The target is a dehydratase: MSADKFRPREPYRTFEDLSLGERRKSRSRTVTQEEILEFARSFDPQWFHTDPESAKHSVFGQVVASGIHVLALWRQLDHEINWDIDFVCGVGWDELRLKRAIRAGDTIHVTSEIVSLEPSRSRADRGTARTRYAVVLEDGTEAVTFTSINLVYTRDGRQRMVGTAQ

The starting minibinder is: SSLYEIILEEVAYIVFRIEWDLDEDEAEEKAREILRRIEEEGMSVEDAVAEVLPELLPSEKRSIAREMELFLEYVARRQ

Modelled complex:
Amino acid sequence: MSADKFRPREPYRTFEDLSLGERRKSRSRTVTQEEILEFARSFDPQWFHTDPESAKHSVFGQVVASGIHVLALWRQLDHEINWDIDFVCGVGWDELRLKRAIRAGDTIHVTSEIVSLEPSRSRADRGTARTRYAVVLEDGTEAVTFTSINLVYTRDGRQRMVGTAQ
Amino acid sequence: SSLYEIILEEVAYIVFRIEWDLDEDEAEEKAREILRRIEEEGMSVEDAVAEVLPELLPSEKRSIAREMELFLEYVARRQ
């Protein structure tokens, strides 16, 4: 395992540290049939996600990952590249599109780009960041796209959260 | 792995994640040069990053430098 597995994961970039157009990309990972079947049996037991033999007769021609599973993989990869942003919480996702099914053996990575930064008009302790995400196949196809909407602490807001007596 | 190789791997990943024009091997080459400038030329982390990756946004350069500083502090505490 890399050294980052054991590194303390304390975010340090506040809303003021973010820039429009800021981009990040993850390392790649291969999606296995075993994990596709395991996830689907628990969370999305549709036959073309759980049964390779039956899935041959689906519109996909083989077993494919649940769209929900792909979003879980997105979050795993996103954490590795954007853990440093001091999020308050997620608010929602806009314009989610599942454009291409993810198959066993596909290699994917995630890209992010900050497309909007809006200070809160009513709360000085946070701002709203909108980040365009893609789950990208090895050939560059964007298989899943959406905009994630997150609240991010301002520096002053973070200090109030931590700033008990010194 | 040696301490240098642990640090190199992390710095290469920090660079790779932020500089989209580089593949993993190219990011490692940049990481080696950043570390060389720090160790052999006595540059600050911020100056080394800025000289090796001049085309990045100022915020991206600061992000790389800050992450390197945090990682080096983390490693030092484990010694």

Nothing here is measured in an assay; all structures and effects on binding are model predictions.

The starting binder has no reliable pose, and so no contacts to consult. What happens on changing its leucine 70 to threonine and tyrosine 74 to tryptophan, both in helix 4?

Result: Predicted affinity is about the same. The pose remains uncertain, and the starting design stays the incumbent.

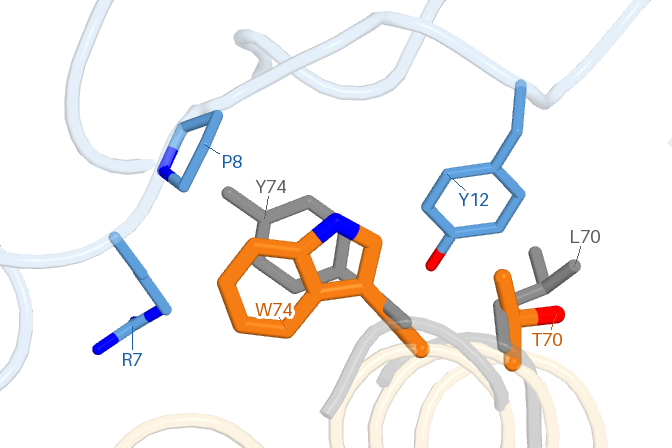
Leucine 70 to threonine and tyrosine 74 to tryptophan (old side chains gray, new orange), overlaid in the new pose near target Arg7, Pro8 and Tyr12 (blue). In every panel, a dashed line is a polar contact in that particular model; some don't hold up in repeat predictions, and the text doesn't count them.

What if that same unplaced helix takes glutamate 67 to asparagine, leucine 70 to valine and tyrosine 74 to tryptophan?

Result: The variant outperforms in silico and becomes the incumbent. A pose emerges, with Asn67 hydrogen-bonding to target Arg24, Val70 against target Tyr12 and Asp17, and Trp74 on that same tyrosine. Tryptophan did not suffice in the previous step, and no single replacement can take the credit.

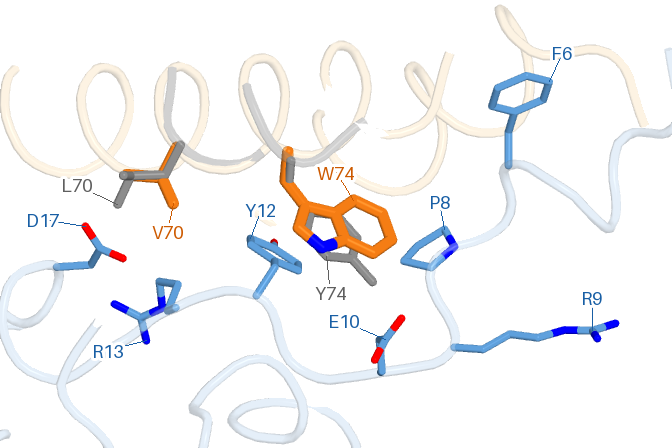
Leucine 70 to valine and tyrosine 74 to tryptophan, overlaid in the new pose near target Tyr12 and Asp17.

Binder Arg78, in helix 4, forms a salt bridge with target Glu10. How does arginine 78 to isoleucine fare?

Result: Computed binding goes down, and the pose becomes uncertain. This spot may prefer a polar side chain.

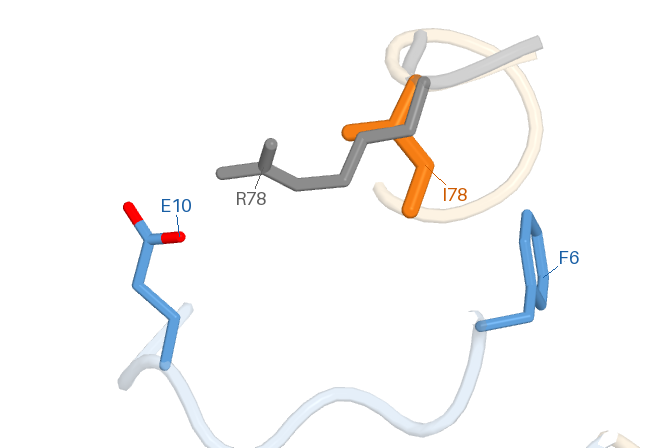
Arginine 78 to isoleucine, with target Phe6 and Glu10.

Binder Glu9, in helix 1, has no lasting target contact. What does glutamate 9 to serine do?

Result: Predicted affinity decreases, and the binder is no longer reliably placed. The incumbent's contacts do not explain this.

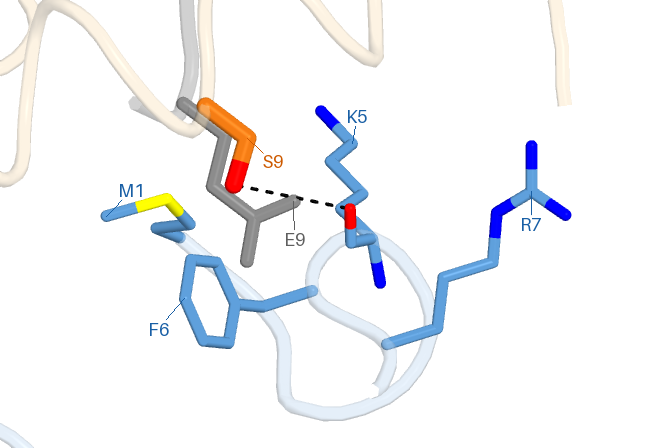
Glutamate 9 to serine, near target Lys5, Phe6 and Arg7.

Binder Glu10 touches target Tyr12 and Trp83, binder Tyr13 hydrogen-bonds to target Arg27 and Glu80, and binder Phe71 rests on target Tyr12. What comes of glutamate 10 to methionine, tyrosine 13 to arginine and phenylalanine 71 to serine together?

Result: The calculation strongly disfavors them, and no dependable pose remains. Losing aromatic packing is a plausible cause, though the replacements cannot be judged separately.

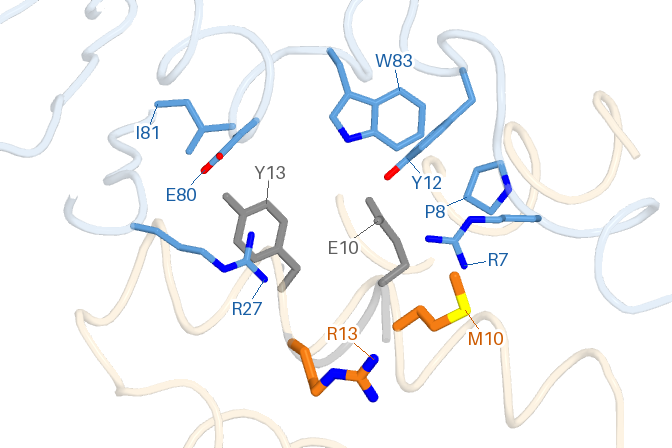
Glutamate 10 to methionine and tyrosine 13 to arginine, overlaid in the earlier pose near target Tyr12, Arg27 and Glu80.

Trp20, in a binder loop, lies against target Arg23, Arg24, Lys25 and Thr111, with a backbone hydrogen bond to Lys25. What about tryptophan 20 to phenylalanine?

Result: Predicted affinity is higher, and the replacement is kept. Phe20 covers the same strand residues without that bond, while binder Phe16 and Asn67 gain hydrogen bonds to target Lys25 and Glu22, respectively. The smaller ring may let its neighbors settle more closely.

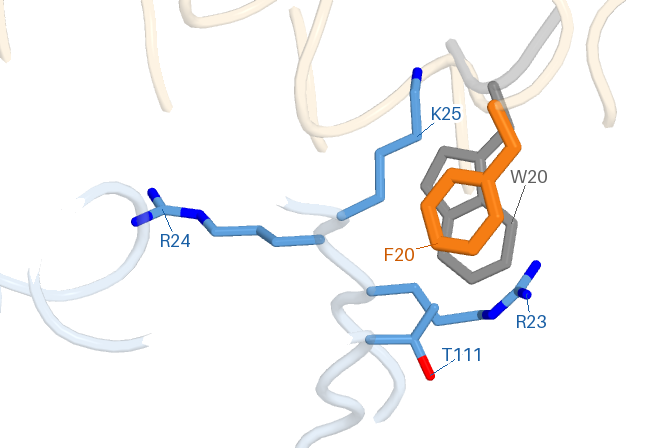
Tryptophan 20 to phenylalanine, with target Arg23, Arg24, Lys25 and Thr111.

Binder Ser2 grazes target Ala3, and Glu24, in binder helix 2, lies along target Arg27 in a salt bridge. What follows from serine 2 to asparagine plus glutamate 24 to valine?

Result: The pair underperforms in silico. Asn2 has no stable partner, and Val24 touches the arginine without pairing its charge, which may account for the loss.

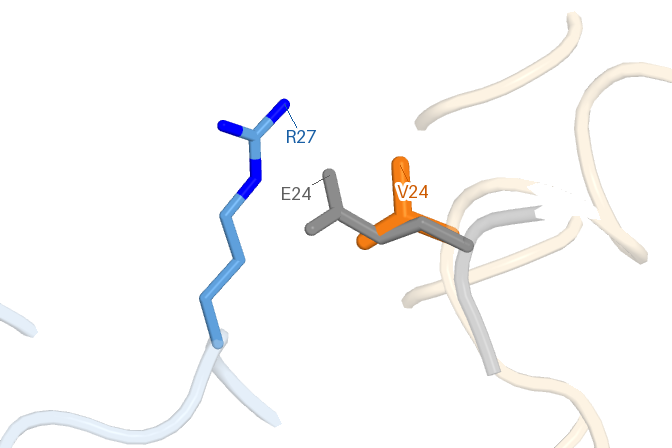
Glutamate 24 to valine, beside target Arg27.

And glutamate 24 to aspartate, which offers target Arg27 the same charge on a shorter side chain?

Result: Predicted affinity is lower. The salt bridge survives, but binder residues 24 and 13 both stop packing against the arginine. Reach seems to matter as well as charge.

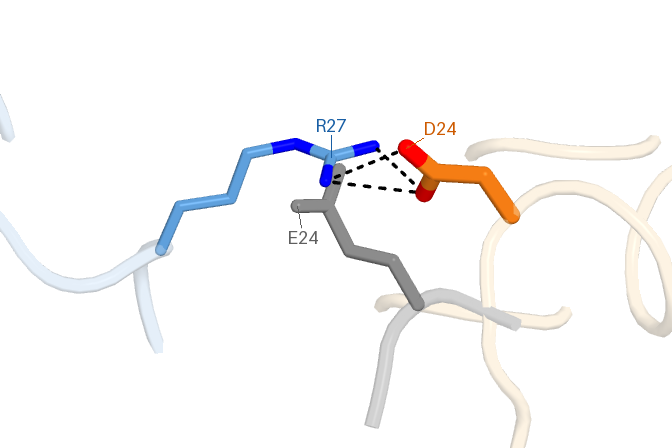
Glutamate 24 to aspartate, beside target Arg27.

Tyr13, in binder helix 1, leans on target Arg27 and Glu80 and hydrogen-bonds to the latter's backbone. How does tyrosine 13 to tryptophan compare?

Result: Computed binding goes up, giving a new incumbent. Trp13 keeps those contacts and reaches target Ile81, so its larger ring probably buries more nonpolar surface.

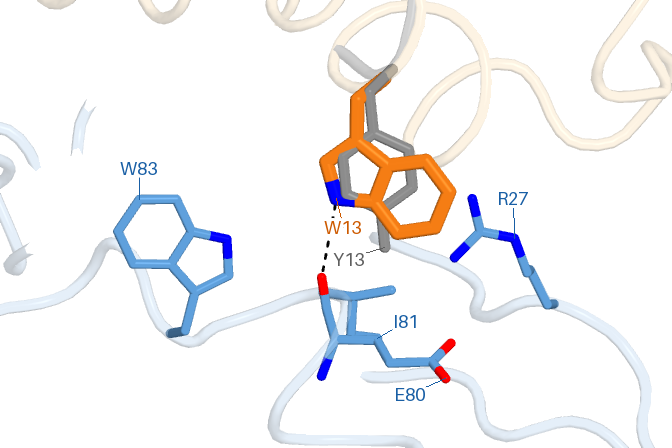
Tyrosine 13 to tryptophan, with target Arg27, Glu80 and Ile81.

Binder Phe20 covers target Arg23, Arg24, Lys25 and Thr111. What does phenylalanine 20 to leucine bring?

Result: Predicted affinity decreases sharply. Leu20 touches only target Lys25, and binder Phe16 and Arg17 lose hydrogen bonds. This patch appears to need a flat aromatic face.

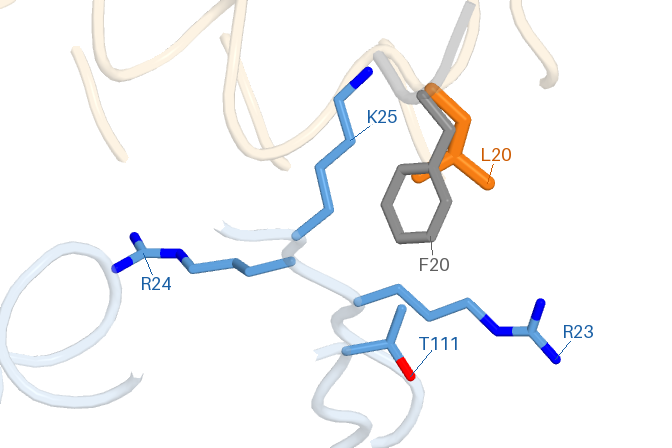
Phenylalanine 20 to leucine, with target Arg23, Arg24, Lys25 and Thr111.

Glu5, in binder helix 1, has no regular partner on the target. What about glutamate 5 to aspartate?

Result: Computed binding is essentially unchanged, and the incumbent stays. Asp5 is likewise unengaged, and a new salt bridge between binder Glu60 and target Arg23 brings no evident benefit.

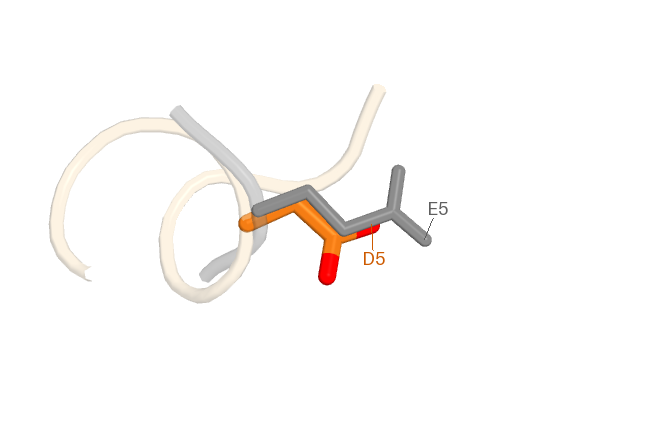
Glutamate 5 to aspartate, with no target residue near enough to draw.

Binder Ile6 touches target Ala3 and Arg7, while Glu19, in a binder loop, has a backbone hydrogen bond to target Lys25. How do isoleucine 6 to valine and glutamate 19 to aspartate fare?

Result: The calculation favors the pair, and both carry forward. Val6 sits against target Phe6 and Arg7, Asp19 keeps the backbone bond, and binder Ser63 meets target Glu22. The fit may be snugger, but either replacement could be responsible.

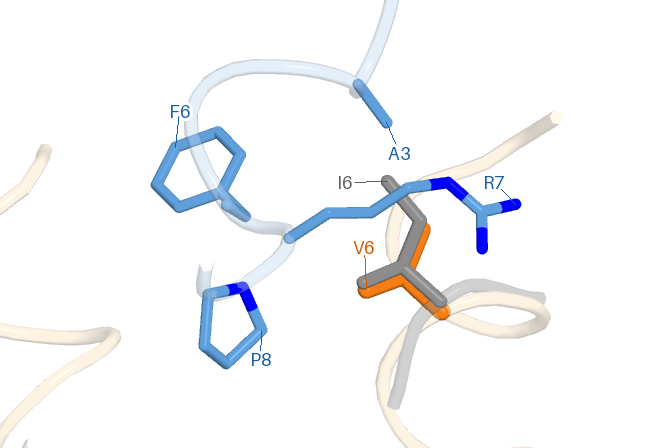
Isoleucine 6 to valine, with target Ala3, Phe6 and Arg7.

Binder Arg17, in helix 1, pairs with target Asp84 but sits near the positive target Arg13 and Arg24. What if arginine 17 to aspartate accompanies valine 6 to glycine, at the contact with target Phe6 and Arg7?

Result: This step underperforms in silico. Gly6 only brushes target Phe6. Asp17 touches target Arg24 and Ile81 and keeps a backbone bond with target Lys25, but the salt bridge is gone. Lost packing, the reversed charge or glycine's weak helix preference could each contribute.

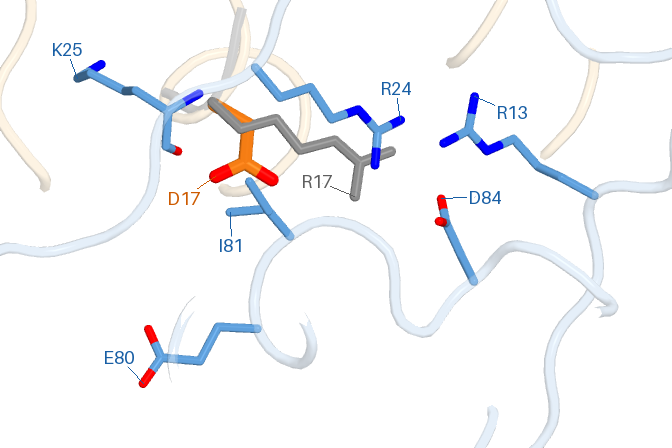
Arginine 17 to aspartate, with target Arg24, Lys25, Ile81 and Asp84.

Among those same mixed charges, what does arginine 17 to tyrosine do alone?

Result: Predicted affinity holds about level, so arginine stays. Tyr17 lies against target Arg24 and Ile81 and retains the backbone bond with target Lys25. New contacts and reduced repulsion may offset the missing salt bridge.

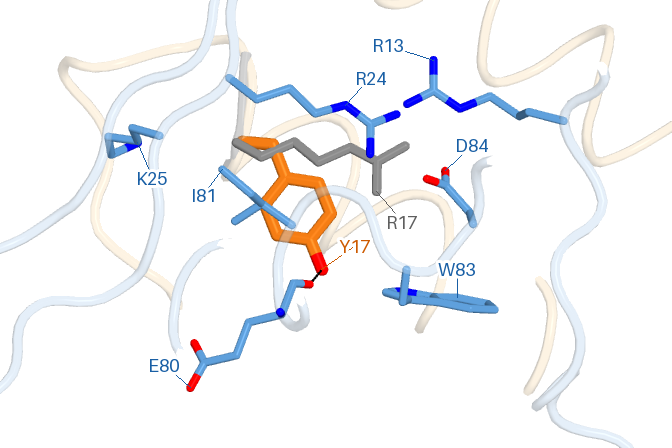
Arginine 17 to tyrosine, with target Arg24, Lys25, Glu80 and Ile81.

Binder Arg78 now rests on target Phe6, without its earlier salt bridge. What happens with arginine 78 to histidine?

Result: Predicted affinity increases, and this variant becomes the incumbent. His78 only skims target Phe6, while binder Val6 gains contact with target Ala3. Histidine is polar, unlike the isoleucine tried earlier, but the contacts offer no clear explanation.

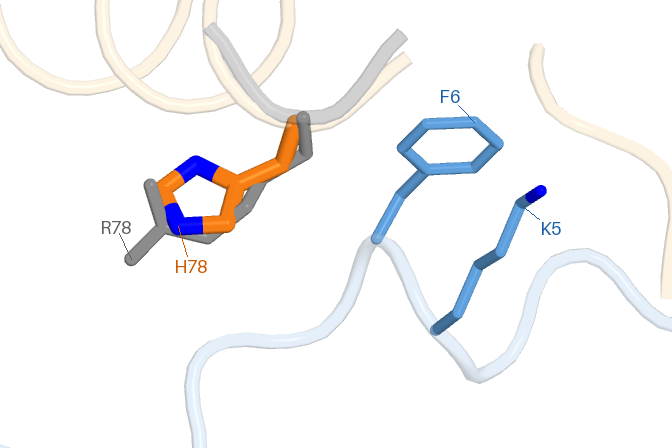
Arginine 78 to histidine, with target Lys5 and Phe6.

Binder Ser1 hydrogen-bonds to target Ala3 and Arg7, and binder Asn67 to target Arg13, Glu22 and Arg24. Where do serine 1 to asparagine and asparagine 67 to serine lead?

Result: Computed binding goes down steeply. Asn1 merely grazes target Met1, and Ser67 hardly reaches target Tyr12 and Arg24. The lost hydrogen bonds probably matter, though each position's share is unknown.

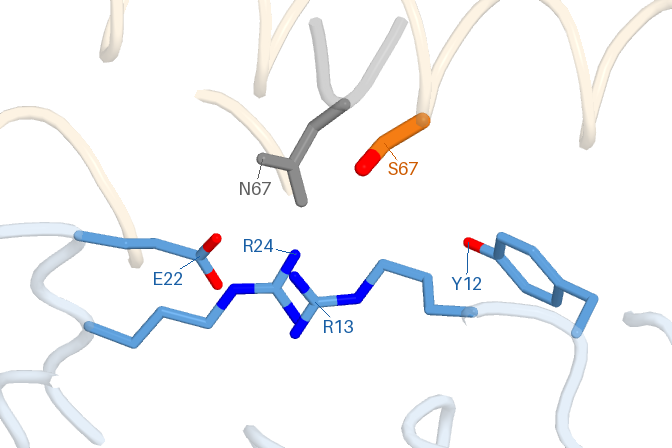
Asparagine 67 to serine, with target Tyr12, Arg13, Glu22 and Arg24.

Binder Glu24 still lies along target Arg27 and pairs with its charge. What about glutamate 24 to leucine?

Result: The replacement is disfavored by the calculation. Leu24 finds no lasting contact, and the pose shifts. As with valine and aspartate, the likely lesson is that this site needs both length and negative charge.

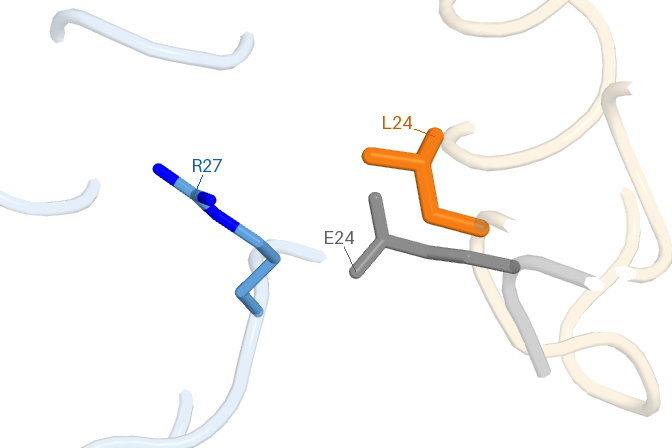
Glutamate 24 to leucine, beside target Arg27.

The best design overall is the incumbent that acquires His78, which also carries Val6, Trp13, Asp19, Phe20, Asn67, Val70 and Trp74. It has a confidently modelled interface and far higher predicted affinity than the start: SSLYEVILEEVAWIVFRIDFDLDEDEAEEKAREILRRIEEEGMSVEDAVAEVLPELLPSEKRSIARNMEVFLEWVARHQ

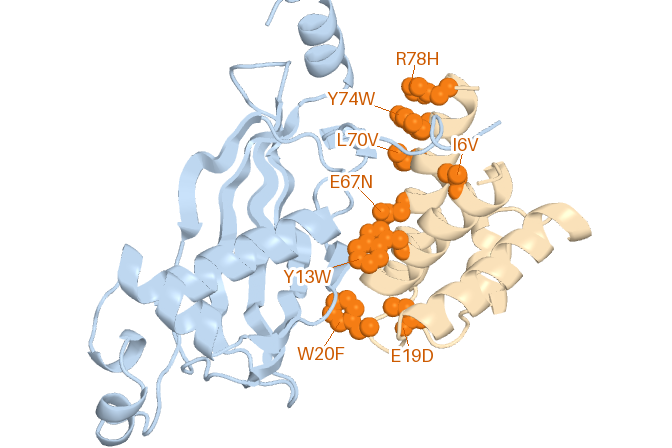
The final complex, with the target pale blue, the binder pale orange and side chains that differ from the start as orange spheres.

What, then, does this target want? Around its strand from Arg23 to Arg27, the predictions favor aromatic rings sized to each site: phenylalanine at binder position 20 and tryptophan at 13, alongside Phe16. Binder residues 16, 17, 19 and 22 add backbone hydrogen bonds to target Lys25, and glutamate at binder position 24 pairs with target Arg27.

Along the target's loop from Ala3 to Arg13, they favor nonpolar packing from binder Val6, Val70, Phe71 and Trp74, hydrogen bonds from binder Ser1 and Asn67, and histidine at binder position 78, though most of this evidence comes from combined replacements.

In the binder, the predictions argue against leucine at 20, a shorter or nonpolar side chain at 24, isoleucine at 78, and serine at 9, where glutamate pairs with target Arg7 in the final model.